# Editing a nanobody against a dinitrogenase iron-molybdenum cofactor biosynthesis domain

Target sequence: MHIVVATTRGGLDDFVSQHFGRAQTFTVVDVDESGNITDVRVVPNPAHSAPRAAGIQAAQFCIDNGANAVIAGTFGPNASQVLQTAGIKFISVPPMMTVEQAIKTFLHEEL

Starting nanobody (VHH): DVQLVESGGGLVQPGGSLRLSCAASESIAGIIQLAWYRQGPGEQRELVAVITSGGRTNYADSVKGRFTISRDNAKNMVYLLMSNLRPEDTAVYYCNRFLATPWGQGTQVTVSS

Computed backbone of the complex, before any changes:
Amino acid sequence: MHIVVATTRGGLDDFVSQHFGRAQTFTVVDVDESGNITDVRVVPNPAHSAPRAAGIQAAQFCIDNGANAVIAGTFGPNASQVLQTAGIKFISVPPMMTVEQAIKTFLHEEL
Amino acid sequence: DVQLVESGGGLVQPGGSLRLSCAASESIAGIIQLAWYRQGPGEQRELVAVITSGGRTNYADSVKGRFTISRDNAKNMVYLLMSNLRPEDTAVYYCNRFLATPWGQGTQVTVSS
Repeated sequence: MHIVVATTRGGLDDFVSQHFGRAQTFTVVDVDESGNITDVRVVPNPAHSAPRAAGIQAAQFCIDNGANAVIAGTFGPNASQVLQTAGIKFISVPPMMTVEQAIKTFLHEEL
Repeated sequence: DVQLVESGGGLVQPGGSLRLSCAASESIAGIIQLAWYRQGPGEQRELVAVITSGGRTNYADSVKGRFTISRDNAKNMVYLLMSNLRPEDTAVYYCNRFLATPWGQGTQVTVSS
């Protein structure tokens, strides 16, 4: 399972970015069938500096990277529509939540 | 389950400093996020500060630059150092795992005008 989390610096100990579309990076977390984290990658968000339509561009980037789920503080309506049409779960989390806590909370609700 | 007990509250003058302690009943080393919250008279409980297992911190805007959260995994302690206290900081302060229940008794901080 590939979970894409909006971040600034990135990594499990970073805080989830408040806004999906213009997040500085995405932290890509791979989880096995037992719920164990098997890989963590930090990639730049190509939409961060987009002149317009950052939410759509960011959502397309997640689709192209095979995301099963996406986590951020908030999603704009355009990003939400693209993710929903692609069948990708998108989850808003409260402020000051870390990537690791968000993954744990997500997996608990899915199990 | 980890039990967390707050202490160190008291009466302090505006501009003063106070250090709150939070003692855990067992190891906190594996706890992803620990937090301090507060609830003022007639107010809802609000998140004040968080600290991650890796030592990263974040703060509510109202306390940023004045409060410092820390954790000592070896002693199973979480701390909140409060500086330049203001009357609006008057509240019961609670320590807990991020977004967890139940809540402890808390520790009262009163900043007298």

The target is a dinitrogenase iron-molybdenum cofactor biosynthesis domain-containing protein from Thermococcaceae. Residues are numbered sequentially along each chain, without an antibody numbering scheme. All structures and binding outcomes here are computational estimates, and none has been measured.

The site consists mostly of loops. One stretch of the target supplies Arg9, the acidic pair Asp13 and Asp14, and the aromatic Phe15. Another runs from Pro94 to Thr98 and includes Met96 and Met97. A helix follows, presenting Glu100, Gln101 and Lys104.

In the starting binder, Val50 and Asn58 of CDR2 lie against target Phe15 and Met96. Framework Leu47 also meets Met96, and Phe98 of CDR3 covers both methionines. From CDR1, Ile32 rests on the helix, while Gln33 hydrogen-bonds to target Met96 and Thr98. Back in CDR2, Thr52 touches target Phe15 and Thr98, and Arg56 forms a salt bridge with target Asp14 while sitting near Arg9.

Each step is compared with the reference, meaning the best design so far, which is initially the starting nanobody.

## 1. Ser53→Arg + Asn58→Ala

With Ser53→Arg + Asn58→Ala, both in CDR2, the variant outperforms the starting design in silico. Ser53 has no consistent partner, whereas the longer, positively charged arginine reaches target Glu100 and forms a salt bridge. Ala58 keeps the contacts that asparagine makes with target Phe15 and Met96, without placing a polar amide against them. Either change could help, and their effects cannot be separated here. Both are carried forward.

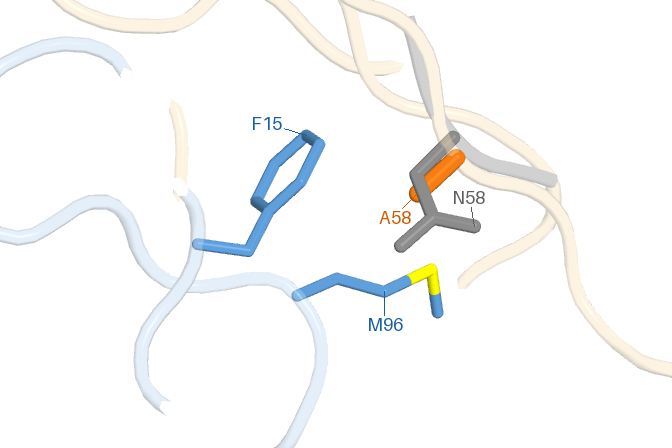
Asn58→Ala beside target Phe15 and Met96, with the old side chain in gray, the new one in orange and target residues in blue. Each close-up shows one of several predicted models, with close polar atoms joined by dashes; a bond that most other predictions lack is treated as absent in the text.

## 2. Thr52→Ser + Gly55→Ser

The CDR2 pair Thr52→Ser + Gly55→Ser is predicted to be beneficial. In the reference, Thr52 hydrogen-bonds to target Asp13 and leans on Phe15 and Thr98. Serine, which has the hydroxyl but lacks the methyl group, keeps only the hydrogen bond. Position 55 just grazes Asp13 before and after, and binder Gln33 loses its contact with target Met97. These contacts do not explain the gain. The variant becomes the reference.

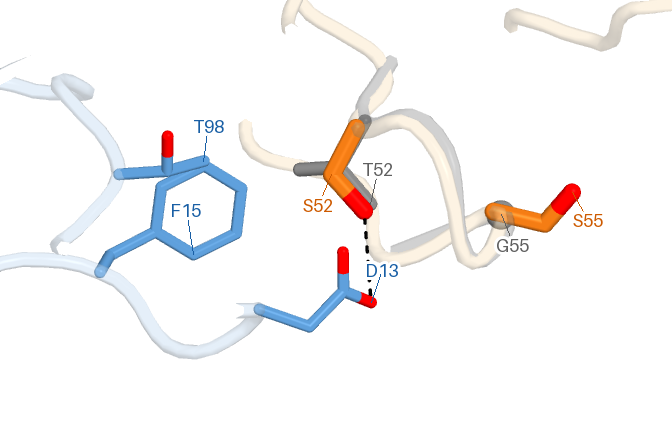
Thr52→Ser + Gly55→Ser with target Asp13, Phe15 and Thr98.

## 3. Gln33→Ser + Ala58→Ile

The variant with Gln33→Ser + Ala58→Ile is expected to be a much weaker binder. In the reference, Gln33 hydrogen-bonds to the backbone of target Met96 and Thr98 and to the Thr98 side chain, while Ala58 sits against Phe15 and Met96. The variant has no reliably predicted binding position, so its new contacts are unknown. Serine may be too short to make glutamine's bonds, and branched isoleucine may crowd the space alanine occupies. Neither edit is kept.

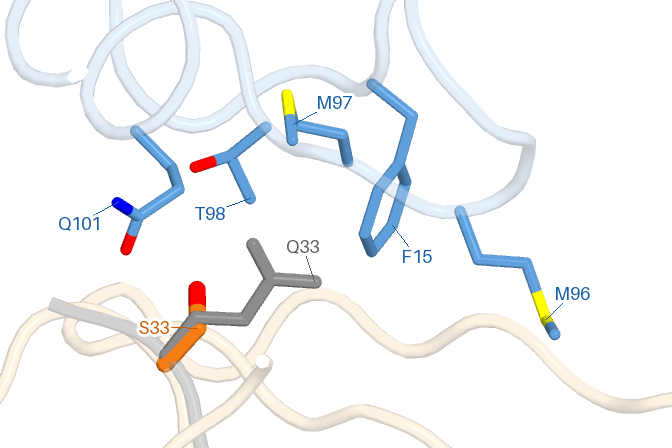
Gln33→Ser, overlaid on the reference pose, with target Phe15, Met96, Met97, Thr98 and Gln101.

## 4. Gly54→Gln

Gly54→Gln, in CDR2, is predicted to be neutral. Glycine hydrogen-bonds to target Asp13 through its backbone, and glutamine instead rests against that residue. Elsewhere, binder Gln33 loses its packing against target Thr98. The new contact may roughly offset what is lost, and the reference keeps Gly54.

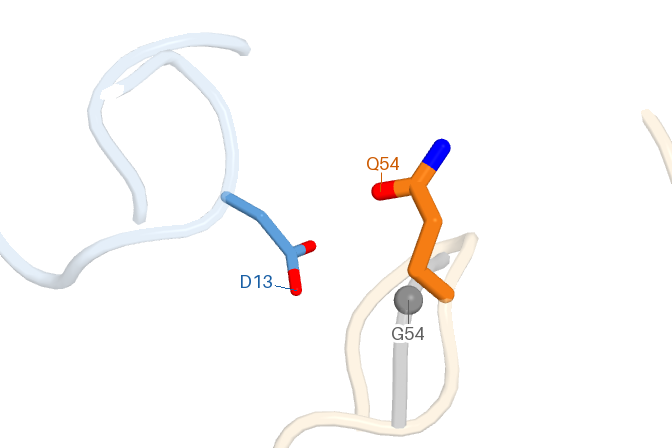
Gly54→Gln next to target Asp13.

## 5. Ile32→Phe + Arg56→Asn

Combining Ile32→Phe + Arg56→Asn gives a design that underperforms in silico. Ile32 touches Glu100, Gln101 and Lys104 on the target helix, and phenylalanine loses Gln101. Asn56 keeps contact with target Phe15, removes the positive charge near Arg9 and hydrogen-bonds to the backbone and side chain of Asp13. Since that looks favorable, the aromatic ring at 32 is a plausible cause of the loss, but the pair cannot prove it. The reference stands.

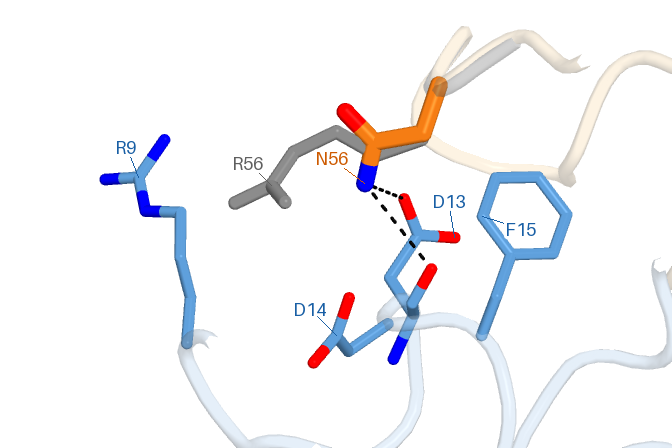
Arg56→Asn among target Arg9, Asp13, Asp14 and Phe15.

## 6. Ile32→Asn + Arg53→Leu

Ile32→Asn + Arg53→Leu is predicted to be strongly deleterious, and no dependable complex emerges. Both original residues engage the target helix. Leucine cannot replace the salt bridge from Arg53 to target Glu100, and polar asparagine probably suits the helix less well than isoleucine. Glutamate, glutamine and lysine have polar tips, but their hydrocarbon stems can support a nonpolar neighbor. Both edits are dropped.

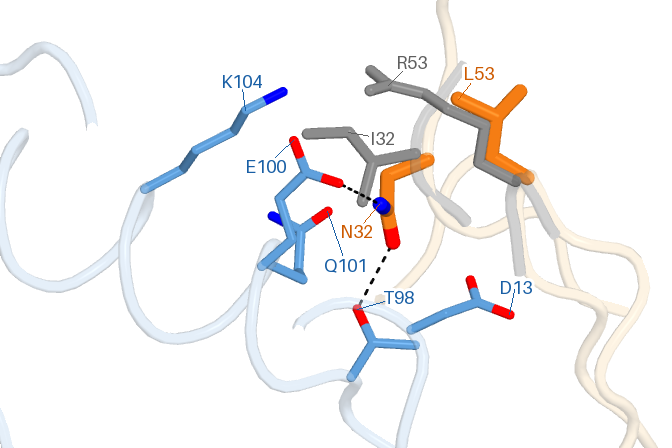
Ile32→Asn + Arg53→Leu with target Asp13, Thr98, Glu100, Gln101 and Lys104.

## 7. Val50→Glu + Arg56→Trp

After Val50→Glu + Arg56→Trp, the nanobody is expected to be a far weaker binder, and its placement on the target is uncertain. Val50 normally meets target Phe15 and Met96. A glutamate there would probably have to shed water with no opposite charge to compensate. Tryptophan may also be too bulky where Arg56 lies along target Asp13 and Phe15. The reference is unchanged.

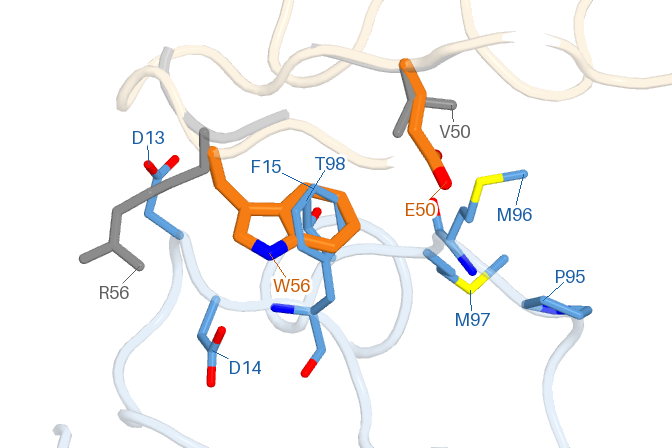
Val50→Glu + Arg56→Trp, overlaid on the reference pose, with target Asp13 to Phe15 and Pro95 to Thr98.

## 8. Gln33→Leu

The single edit Gln33→Leu underperforms by a wide margin in silico and yields no trustworthy pose. Leucine is close to glutamine in size, but its side chain cannot hydrogen-bond to target Met96 or Thr98. Unlike step 3, this step isolates position 33, and it suggests that the amide anchors the binder to this loop. Hydrogen bonds to a backbone are useful in general because they demand a particular distance and direction. Gln33 stays.

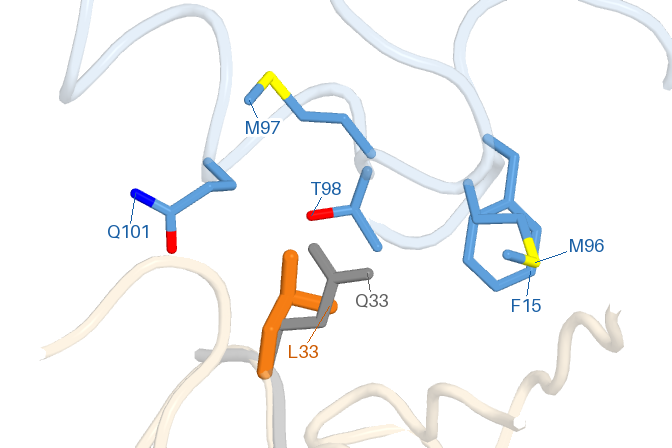
Gln33→Leu, placed on the reference pose, with target Phe15, Met96, Met97, Thr98 and Gln101.

## 9. Gly54→Asn + Arg56→Asp

Together, Gly54→Asn + Arg56→Asp are predicted to be highly deleterious. Reversing the charge at 56 creates a salt bridge with target Arg9 and preserves contact with Phe15, but it also puts a carboxylate near Asp13. Asn54 touches and hydrogen-bonds to Asp13 in place of glycine's backbone bond, while binder Ser52 loses its own bond to that residue. Repulsion and the rearrangement around Asp13 may outweigh the new salt bridge, so a charge has to be judged against all its neighbors. Neither edit is retained.

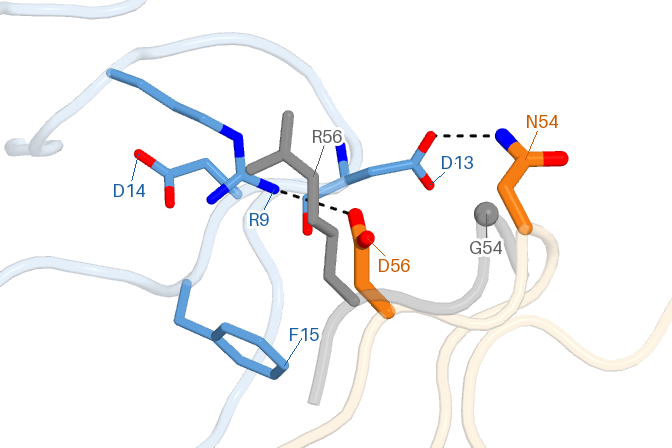
Gly54→Asn + Arg56→Asp with target Arg9, Asp13, Asp14 and Phe15.

## 10. Ile32→Leu + Val50→Phe

Ile32→Leu + Val50→Phe is expected to make a much weaker binder, with no convincing bound arrangement. Both edits preserve hydrophobic character but alter shape. Leucine moves the branch point of the side chain facing the target helix, and phenylalanine brings a large ring to where valine meets target Phe15 and Met96. Either could spoil the fit, and both are discarded.

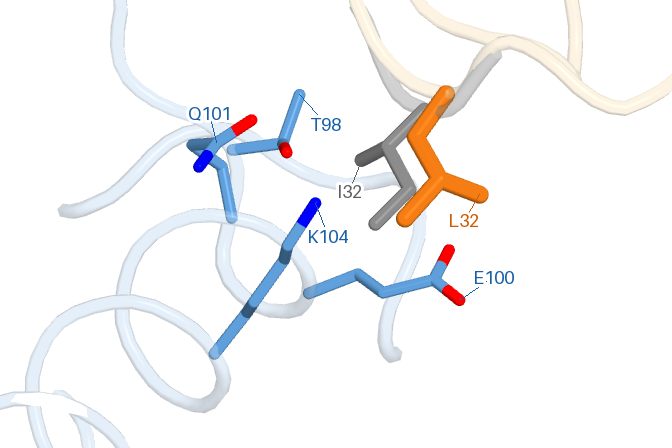
Ile32→Leu, overlaid on the reference pose, with target Thr98, Glu100, Gln101 and Lys104.

## 11. Gly54→Asn + Arg56→Pro

The design carrying Gly54→Asn + Arg56→Pro greatly underperforms in silico and cannot be placed reliably on the target. In the reference, Gly54 and Arg56 both contact target Asp13. Glycine allows unusual backbone angles, whereas proline restricts them and lacks a backbone NH. Since glutamine is tolerated at 54, distortion of CDR2 by proline is plausible. However, Asn54 also appears in step 9 and may contribute to both losses. The reference holds.

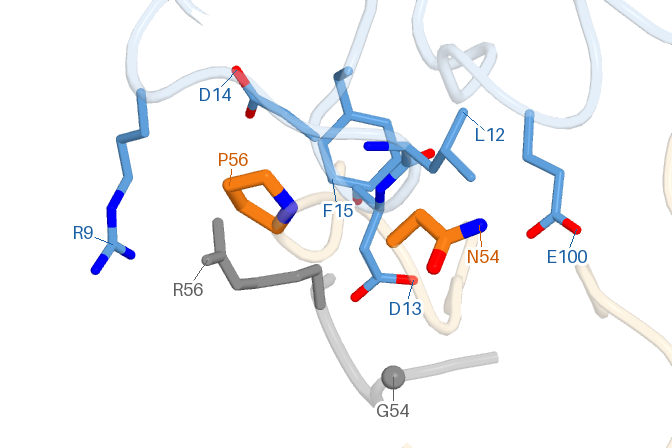
Gly54→Asn + Arg56→Pro, placed on the reference pose, with target Arg9, Leu12 to Phe15, and Glu100.

## 12. Ser52→Tyr

Ser52→Tyr is predicted to be severely deleterious, leaving the complex poorly defined. Serine hydrogen-bonds to target Asp13 with a hydroxyl close to the binder's backbone. Tyrosine carries its hydroxyl at the far end of a rigid ring, so it probably overshoots that partner and crowds the interface. Ser52 is kept.

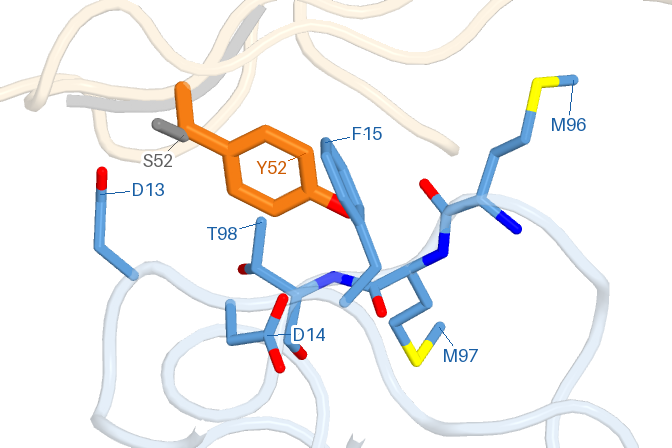
Ser52→Tyr, overlaid on the reference pose, with target Asp13 to Phe15 and Met96 to Thr98.

## 13. Val50→Met + Ala58→Gln

With Val50→Met + Ala58→Gln, a far weaker binder is expected, and no credible pose is found. Valine and alanine are both compact, and both face target Phe15 and Met96. Lengthening them together may overfill this region and hold the rest of the binder away, while glutamine also returns a polar group to a nonpolar patch. Neither edit goes forward.

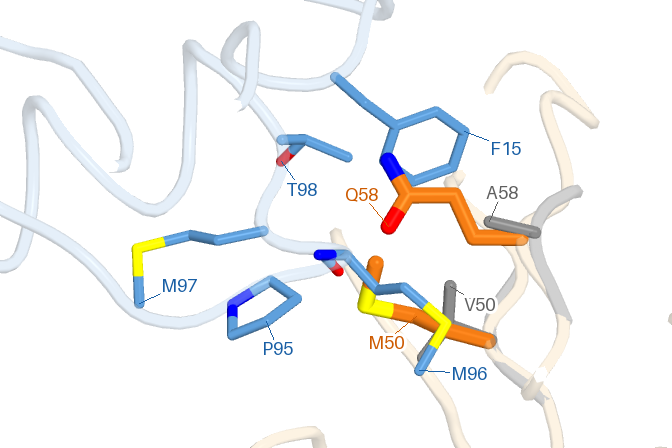
Val50→Met + Ala58→Gln, placed on the reference pose, with target Phe15 and Pro95 to Thr98.

## 14. Arg56→Leu

On its own, Arg56→Leu outperforms the reference in silico. Arginine here lies against target Asp13 and Phe15, close to the like charge of Arg9, and lacks the Asp14 salt bridge seen in the starting design. Leucine keeps the Asp13 and Phe15 contacts and also touches Asp14. Elsewhere, Leu99 of CDR3 gains contact with target Pro94, and binder Gly54 loses its backbone bond to Asp13. The likely benefit is relief of charge repulsion while Phe15 stays covered by a nonpolar side chain. This variant becomes the reference.

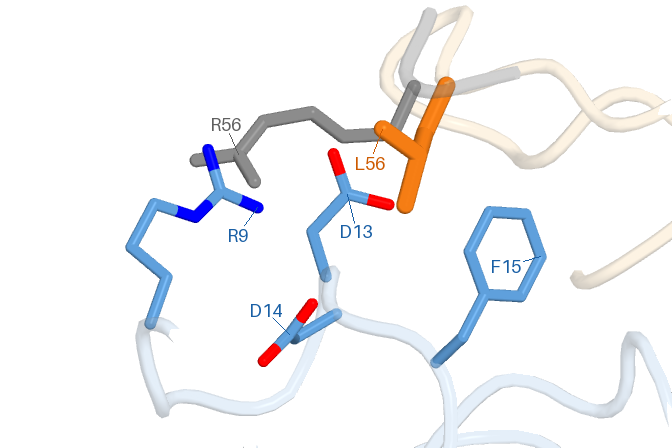
Arg56→Leu among target Arg9, Asp13, Asp14 and Phe15.

## 15. Ile32→His

For Ile32→His, the predicted effect is strongly deleterious. Histidine still touches target Glu100 and Lys104 and adds a hydrogen bond to Glu100. Like phenylalanine in step 5, however, it loses Gln101, and binder Leu99 also parts from target Pro94. Isoleucine's fit along the helix appears to matter more than an extra hydrogen bond. Ile32 remains.

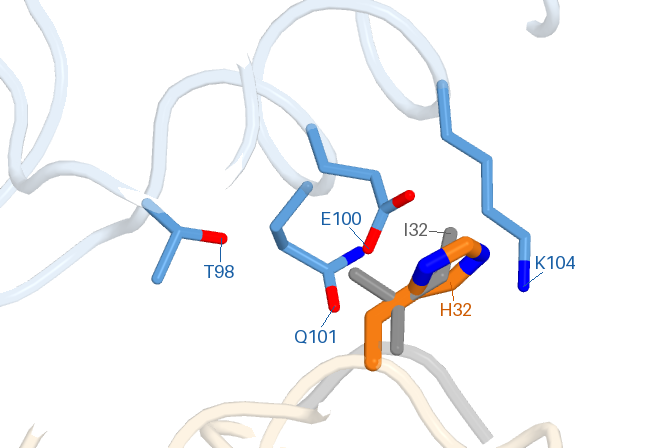
Ile32→His with target Thr98, Glu100, Gln101 and Lys104.

## 16. Val50→Phe

Val50→Phe underperforms heavily in silico, and its binding position is unresolved. The ring probably cannot fit where valine meets target Phe15 and Met96. This edit is enough to cause a large predicted loss by itself, so step 10 says little about leucine at 32. The reference keeps Val50.

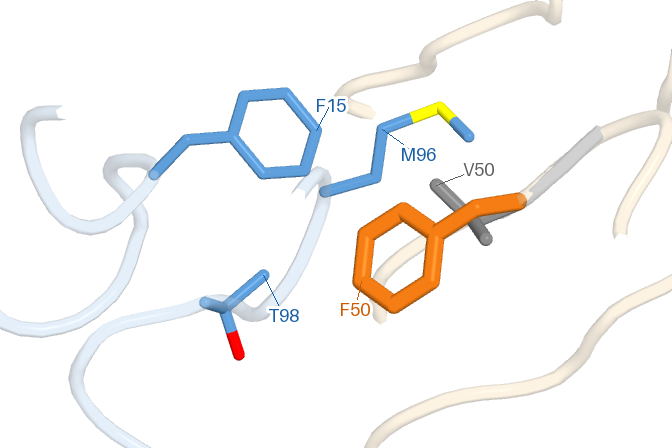
Val50→Phe, overlaid on the reference pose, with target Phe15, Met96 and Thr98.

## The final design

The best design is the one from step 14, carrying Thr52→Ser + Ser53→Arg + Gly55→Ser + Arg56→Leu + Asn58→Ala, all in CDR2. It is expected to be a much stronger binder than the starting nanobody. Its interface is predicted with confidence, although binder Arg97 sits near the like charge of target Lys104.

Final sequence: DVQLVESGGGLVQPGGSLRLSCAASESIAGIIQLAWYRQGPGEQRELVAVISRGSLTAYADSVKGRFTISRDNAKNMVYLLMSNLRPEDTAVYYCNRFLATPWGQGTQVTVSS

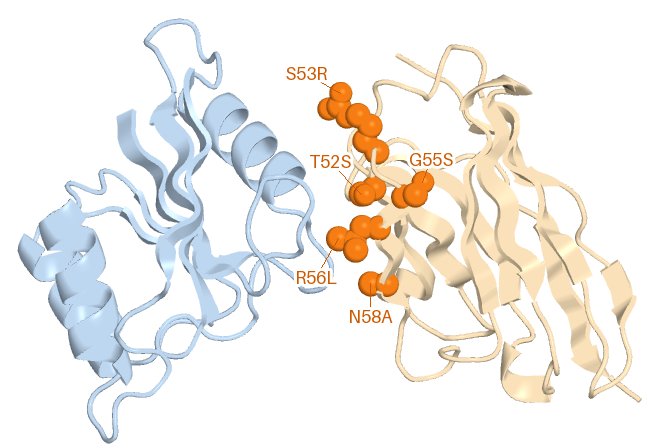
The whole final complex, with the target in pale blue, the binder in pale orange and side chains that differ from the start as orange spheres.

## What this target wants from a binder

Around target Phe15 and Met96, the predictions favor nonpolar side chains of modest size: binder Val50, Leu56 and Ala58. Leu47, Phe98 and Leu99 add contacts along the target's Pro94 to Met97 stretch, though no edit tests them.

They also favor specific partners around that patch: Gln33 for hydrogen bonds to target Met96 and Thr98, a small hydroxyl residue at 52 for Asp13, arginine at 53 for Glu100, and isoleucine at 32 against the helix. The gains involving Ser52, Arg53, Ser55 and Ala58 come from paired edits, so their individual shares are unknown.

The predictions argue against bulky residues at 50 and 52, losing the amide at 33, and rings at 32. More tentatively, they disfavor a charge at 50, and proline or either charge at 56, which lies near both target Arg9 and Asp13. An added hydrogen bond or salt bridge is not enough for a predicted gain when the surrounding fit suffers.